# Fitting a nanobody to an acidic, aromatic surface

A surface that mixes carboxylates with aromatic rings asks a binder to weigh pairing charges, which is costly in water, against covering nonpolar area. Here that surface belongs to a DUF695 domain-containing protein from Mucilaginibacter, and the binder is a nanobody. All the structures are models, and the outcomes are predicted from them rather than measured.

Target: MDKRDNLLNKIKACGFPEKEVFVSVAEFFDGNDDDGSIGCNIFPDPPSLNEFRDTLETITKDSRTDIIYVRIADIEDGDWFYTDTVYIAGDYTLEEIEEKFAPLKPDEVYKGLIYSKPSNIPSLKDGSIGYSVWWD

Starting nanobody: EVQLVESGGGLVQAGESLRLSCAASGSPVALAAVGWYRQPPGKQREGVAAIKTSGRIKYAESVKGRFAISKANAKNTVYLQMNSLRPEDTAVYYCKVFRRRKQYWGQGTQVTVSS

Co-folded model of the target and the binder:
């Protein structure tokens, strides 16, 4: 079973679209070669899929990162699943998140989770602050 | 099916103004990010202006202060007001609509600015 089919089965099993579904950075990018899956409407030009992958993987490994997840926004309109939001929590201020994500050119960074809490992510550690990083 | 039809191009002299229109059908521009791109002769297409779904407006540095993008949701139409036109603004101008991860492009309208 290929990586797309495995992830699709997980997304559906988690209740998409009736429930919010978030997946790990590794799950979103492993087997993904669709430049349209993230950031495709960034003006004037989006970063490459590899730039998204490399940056998010680096942030994932940062010792200050508690959790980081990719929100599934759509599953039907491309070769891969579509995301418009990364949820990140850790020992960060808003300014630090804005700085870490600046190379990926997000349209907004919000403090907190701006969606219903998905069933498949863990609770935050004490002192961890969550942020929603959003692309239009 | 989404269709975009640009109009309002033409030949003008440097310093004059033009207003481009992009009539959309098949998807509401109220729910979309919209933009204008241009392809100068012999060059790659480049971004001119965009309205993000949030309402945030972005401009290429070369057009800031001279061009204004807007949309009229009731008319399902996107506009580009181009003031103080220069010969380097000569290009085919394309309307873009982005919704639900899909990009839709018009066929383009020619703008030619003579000195």
């Amino acid at each position: 079973m290929d990586k797309r089919d495995n992830l699709l089965n997980k997304i559906k099993a988690c209740g998409f679209p009736e429930k919010e579904v978030f997946v790990s950075v590794a799950e979103f990018f492993d087997g993904n070669d669709d430049d349209g899956s993230i950031g495709c409407n960034i003006f004037p030009d989006p970063p490459s899929l590899n730039e998204f992958r490399d940056t998010l993987e680096t942030i994932t490994k940062d010792s200050r990162t508690d959790i980081i997840y990719v929100r599934i926004a759509d599953i039907e309109d491309g070769d891969w699943f579509y995301t418009d939001t990364v949820y990140i929590a850790g020992d960060y201020t808003l300014e630090e998140i804005e700085e870490k994500f600046a190379p990926l050119k997000p349209d907004e960074v919000y403090k907190g989770l701006i969606y219903s809490k998905p069933s498949n992510i863990p609770s935050l550690k004490d002192g961890s602050i969550g942020y929603s990083v959003w692309w239009d | 099916e989404v269709q975009l039809v640009e109009s309002g191009g033409g030949l003008v002299q440097a310093g004059e103004s033009l207003r481009l229109s992009c009539a959309a059908s098949g998807s509401p521009v109220a729910l979309a990010a919209v933009g204008w791109y241009r392809q100068p002769p012999g060059k790659q297409r480049e971004g001119v202006a965009a309205i993000k779904t949030s309402g945030r407006i972005k401009y290429a540095e070369s057009v800031k202060g001279r061009f204004a993008i807007s949309k009229a949701n009731a008319k399902n139409t996107v506009y580009l007001q181009m003031n103080s036109l220069r010969p380097e603004d000569t290009a085919v101008y394309y309307c873009k609509v982005f919704r639900r991860r899909k990009q839709y492009w018009g066929q383009g309208t020619q703008v030619t600015v003579s000195s």

Numbering is sequential along each chain, with no antibody scheme. Mutations are always in the binder, and each step is compared with the template, the best design so far.

## 1. R to Y at position 56

R56, in CDR2, forms a salt bridge with target E108. My read on the prediction: probably a loss in affinity. The mutant has no reliable docked arrangement to inspect, but tyrosine cannot supply the charge, which suggests the ion pair matters.

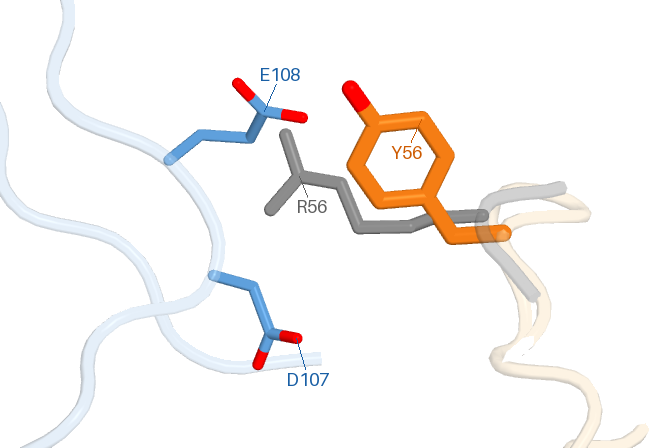
R to Y at position 56 near target D107 and E108, with the old side chain gray, the new one orange and target residues blue. Each close-up shows one of several predicted models, with close polar atoms joined by dashes; the text follows the consensus of the predictions, so the two can differ.

## 2. R to S at position 100

R100, in CDR3, only grazes target D77. On a quick pass, serine seems binding-neutral in the model. It makes no persistent contact, and the arginine probably had little to give up. The template stays.

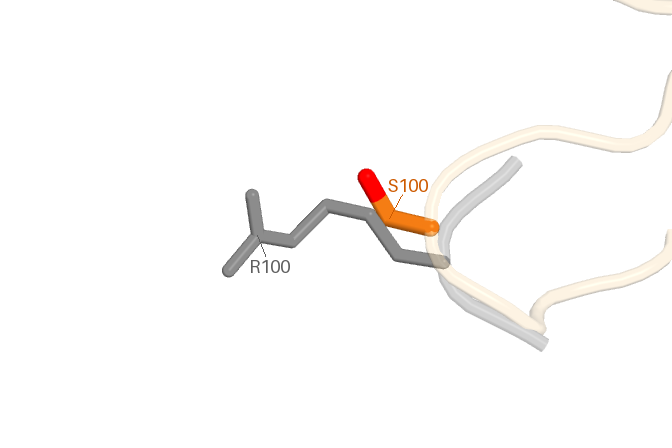
R to S at position 100, with no target residue near enough to draw.

## 3. Y to I at position 59

Y59, in CDR2, brushes target F43. The mutation is predicted to spare affinity. Isoleucine is just as marginal against F43, so the ring appears dispensable, and the template is unchanged.

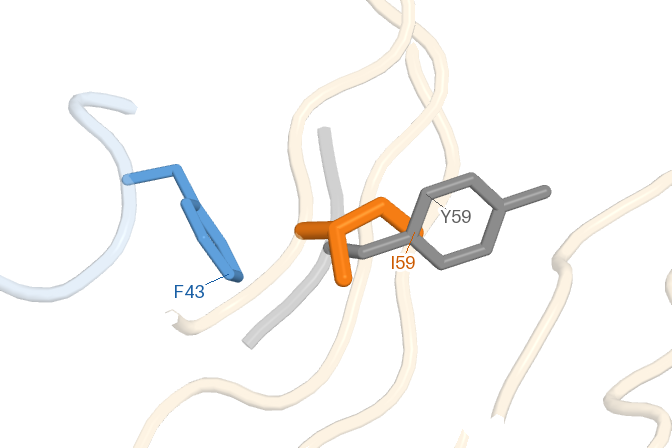
Y to I at position 59, beside target F43.

## 4. R to N at position 100

The template still has R100 at the fringe of target D77. Introducing asparagine is expected to leave binding intact. Like serine, it finds no lasting partner, and it is not adopted.

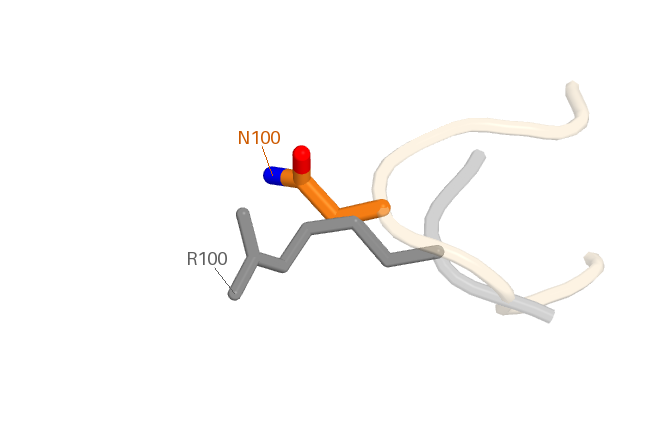
R to N at position 100, with no target residue in drawing range.

## 5. K to L at position 52

K52, in CDR2, hydrogen-bonds to the backbone of target N41, pairs with D107 and rests against D136. Relative to the template, leucine makes the predicted interaction weaker. It lies against N41 and D136, and binder S54 gains a hydrogen bond to D136, but the lysine's polar bonds are gone. This spot probably needs the amine as well as the hydrocarbon stem.

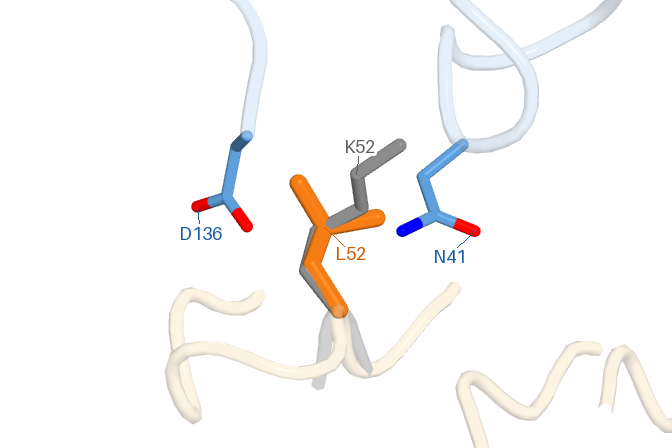
K to L at position 52 near target N41 and D136, with the old binder superposed on the new pose.

## 6. R to Y at position 101

R101, in CDR3, is well connected to the target: a salt bridge to D34, hydrogen bonds to the G36 and W80 backbones, and packing against D77 and Y82. Per the model, tyrosine probably enhances recognition, and it enters the template.

The ring sits against target A73, D74 and Y82. Binder F98 also reaches Y82, and binder K96 and Q103 engage C40, although framework Y37 leaves target F43. I infer that a ring seats CDR3 better here than a flexible cation does.

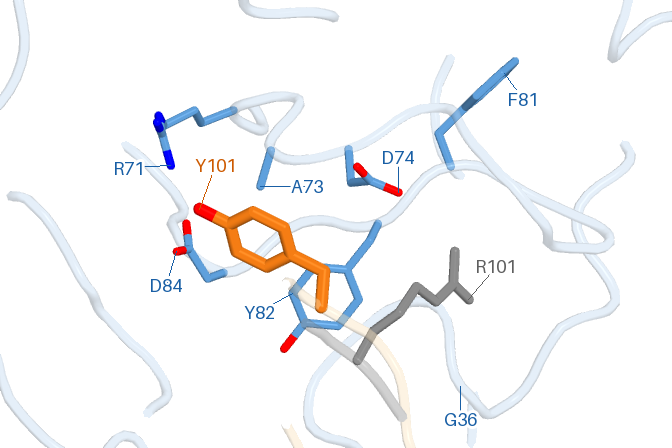
R to Y at position 101, with target G36, A73, D74 and Y82 among its neighbors.

## 7. T to S at position 53

T53, in CDR2, hydrogen-bonds to target D136 through both backbone and side chain. I read the prediction as no real difference. Serine keeps the backbone bond, while binder S54 picks up a side-chain bond to D136, perhaps compensating for the one lost. Threonine stays.

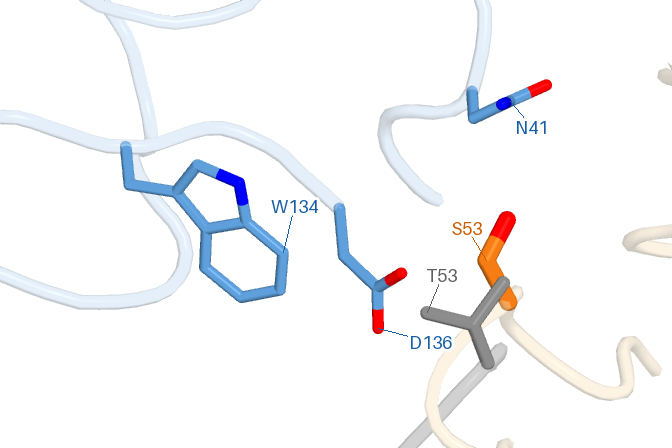
T to S at position 53, near target N41, W134 and D136.

## 8. A to P at position 33

A33, in CDR1, has no stable contact with the target. Proline seems to help modeled binding and is carried forward. It packs against target D136, though the backbone of binder S54 loses its bond to that residue. The added surface, and possibly a stiffer loop, may account for the gain.

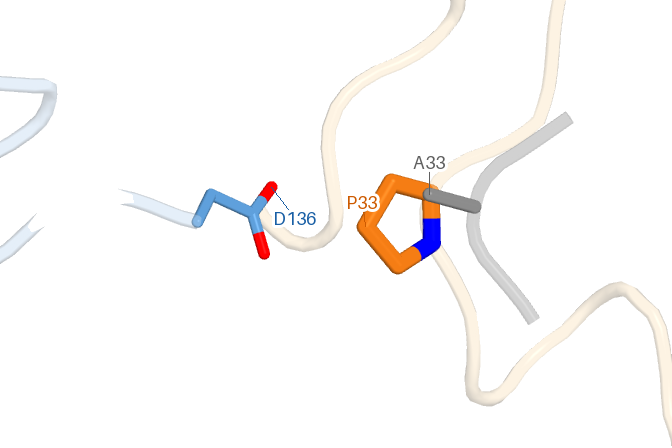
A to P at position 33, beside target D136.

## 9. S to T at position 54 and Y to S at position 59

In CDR2, S54 now only skims target D136, and Y59 skims F43. Together the mutations boost predicted affinity, and both join the template.

T54 meets target W134, while S59 remains peripheral. The binder shifts: its Y37 regains F43 and both packs and hydrogen-bonds with target P44, while its K96 lets go of C40 and N41, and its F98 of C40. Threonine's methyl could suit the tryptophan, but neither mutation can be credited alone.

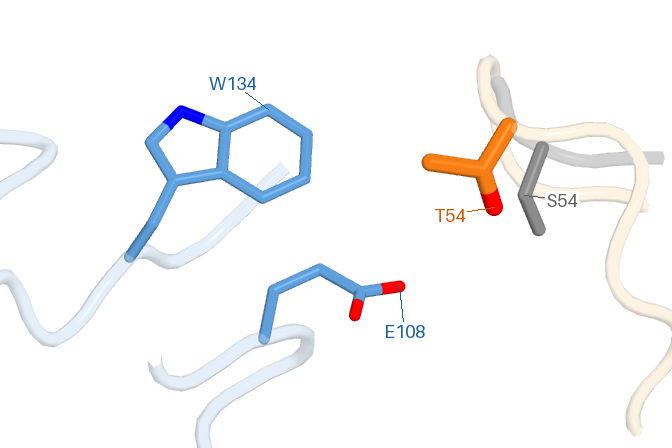
S to T at position 54, near target E108 and W134.

## 10. S to D at position 59 and F to V at position 98

S59 is at the edge of target F43, and F98, in CDR3, lies against target N41. Introducing this pair is expected to lower binding. D59 still grazes F43 and V98 still meets N41, but packing on target P44, Y82 and D136 is lost elsewhere. Either the smaller side chain or the extra charge near an acidic target could be responsible.

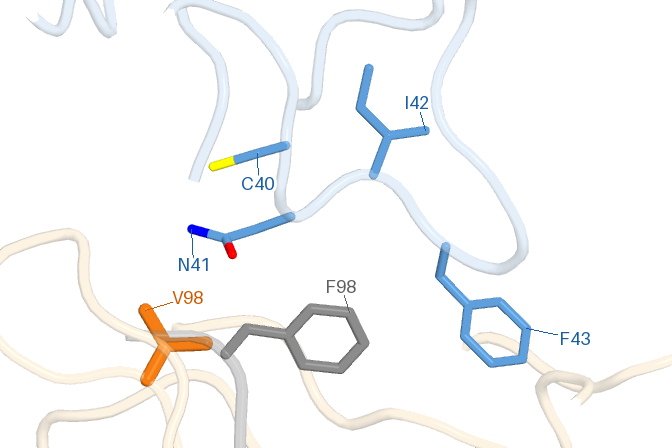
F to V at position 98, near target C40, N41, I42 and F43.

## 11. F to L at position 98

This time F98, resting on target N41, changes alone. Relative to the template, the computed interaction is far weaker. Leucine touches C40 and N41 and some new bonds form elsewhere, but binder Y37 loses both F43 and P44. The contacts do not explain so large a drop; my guess is that the flat ring supports the interface in a way branched side chains cannot.

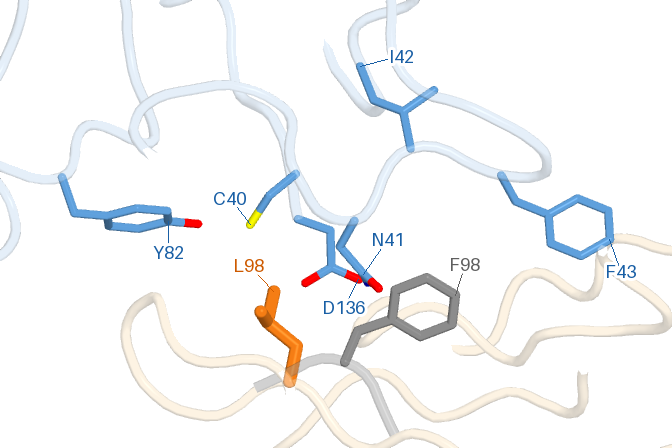
F to L at position 98, with target C40, N41, F43, Y82 and D136 around it.

## 12. V to L at position 34

V34, in CDR1, has no regular partner on the target. Per the model, leucine probably leaves recognition intact. It has no partner either, and the gains and losses elsewhere seem to cancel. Valine remains.

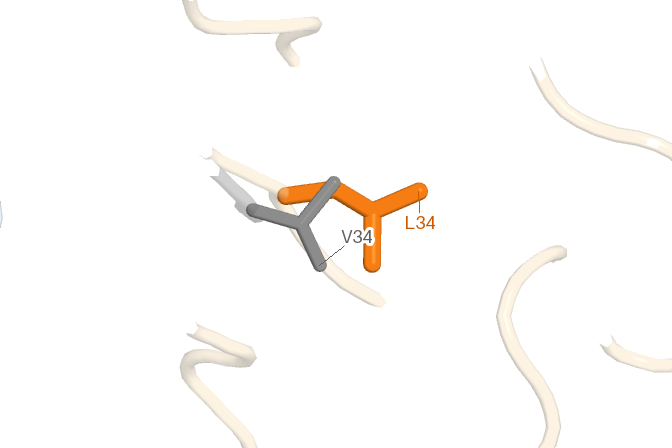
V to L at position 34, with no target residue close enough to show.

## 13. T to L at position 54

T54 leans on target W134. My read is that predicted affinity hardly moves. Leucine covers both W134 and E108, while binder T53 loses some packing on D136. There appears to be room for bulk but no reward, so threonine stays.

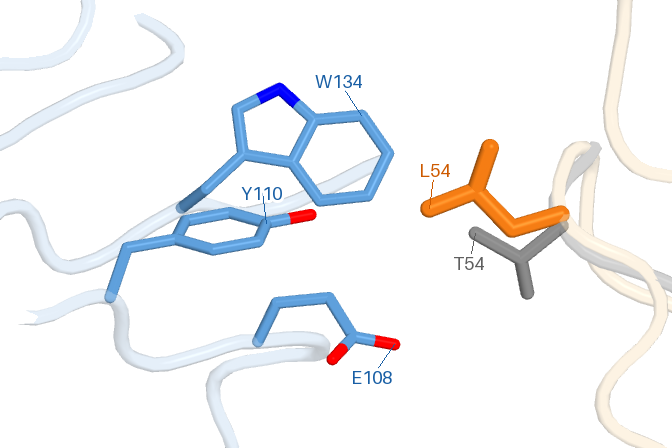
T to L at position 54, near target E108, Y110 and W134.

## 14. K to E at position 58

K58, in CDR2, lies against target F43. Glutamate seems to hurt binding in the model. It keeps that packing but brings its carboxylate close to target D107, and binder Q103 loses a hydrogen bond to N41. Charge repulsion is the likely cost.

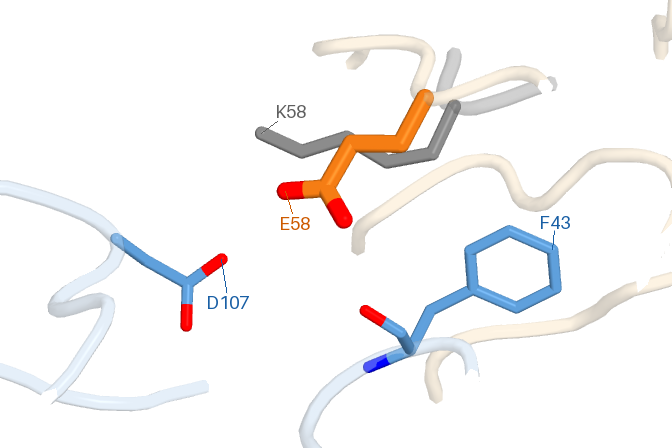
K to E at position 58, near target F43 and D107.

## 15. K to E at position 96

K96, in CDR3, no longer holds any steady contact with the target. The mutation boosts predicted affinity and becomes part of the template.

E96 merely brushes target N41. Binder F98 adds C40 and D136 to its contacts and binder T54 reaches E108, while Y37 gives up F43 and P44. The glutamate's own contacts do not explain the gain; it may act indirectly, by reseating CDR3.

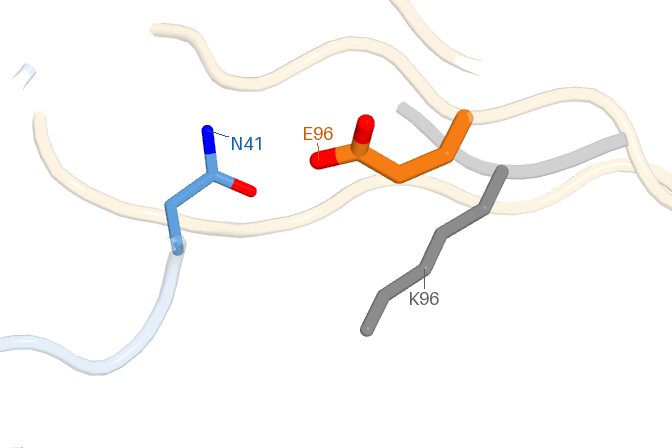
K to E at position 96, beside target N41.

## 16. T to S at position 53

In the current template, T53 still bonds to target D136 through backbone and hydroxyl. Introducing serine is expected to leave binding intact. Both interactions survive, suggesting the methyl adds little, and the template is unchanged.

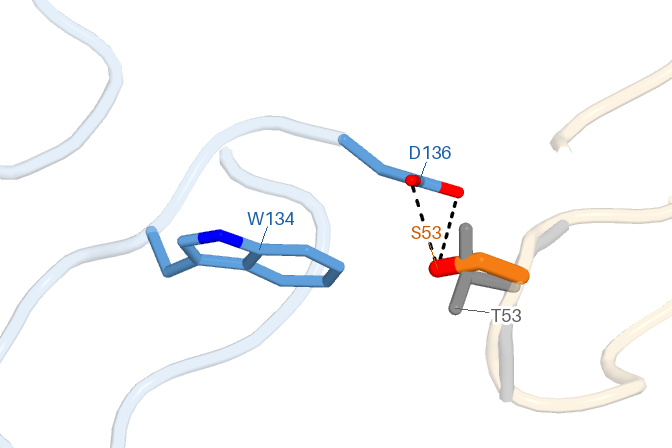
T to S at position 53, near target W134 and D136.

## 17. K to D at position 58

K58 continues to rest on target F43. Relative to the template, aspartate makes the predicted interaction weaker. It still packs on F43, and binder K52 and R56 even gain contacts with target D107. As with glutamate, replacing a cation with an acid near this acidic patch is the probable penalty.

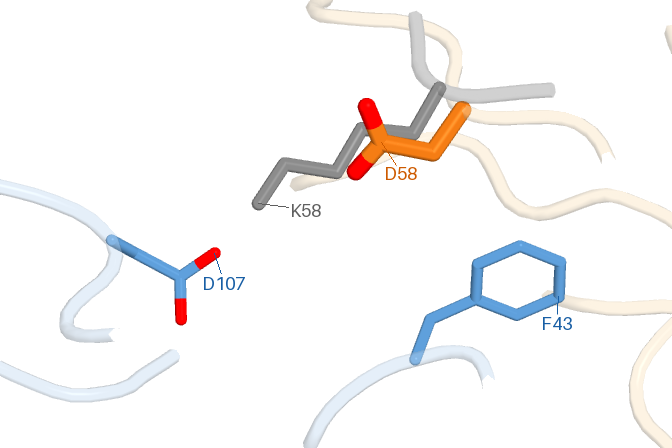
K to D at position 58, near target F43 and D107.

## What this target wants

The best design is the template from step 15, with P33, T54, S59, E96 and Y101. It has a confidently modeled interface and is predicted to bind far better than the start.

Final nanobody: EVQLVESGGGLVQAGESLRLSCAASGSPVALAPVGWYRQPPGKQREGVAAIKTTGRIKSAESVKGRFAISKANAKNTVYLQMNSLRPEDTAVYYCEVFRRYKQYWGQGTQVTVSS

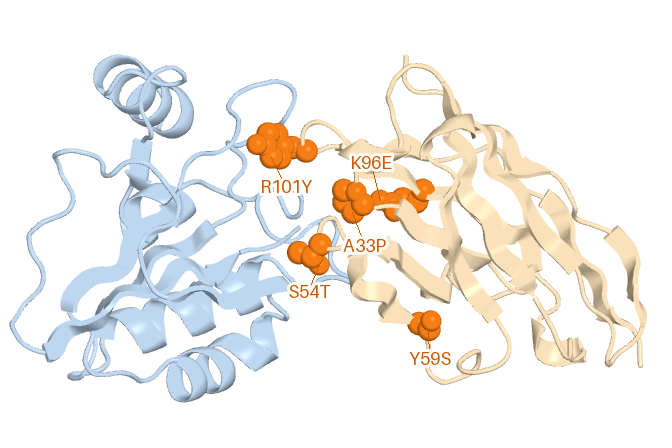
The final complex, with the target pale blue, the binder pale orange and the side chains that differ from the start as orange spheres.

In CDR2, the predictions favor positive charge: K52 pairing with target D107, R56 with E108, and K58 lying on F43. Target D136 is held by threonine or serine at binder position 53, with proline at 33 packing against it. In CDR3 they favor rings: F98 against target C40, N41 and D136, and Y101 against A73, D74 and Y82. Binder positions 34, 54, 59 and 100 look more forgiving.

The models argue against leucine at 52, tyrosine at 56, acids at 58 and an aliphatic replacement for F98. They also caution against assuming that an acidic target wants cations everywhere, since they prefer tyrosine to arginine at 101 and glutamate to lysine at 96.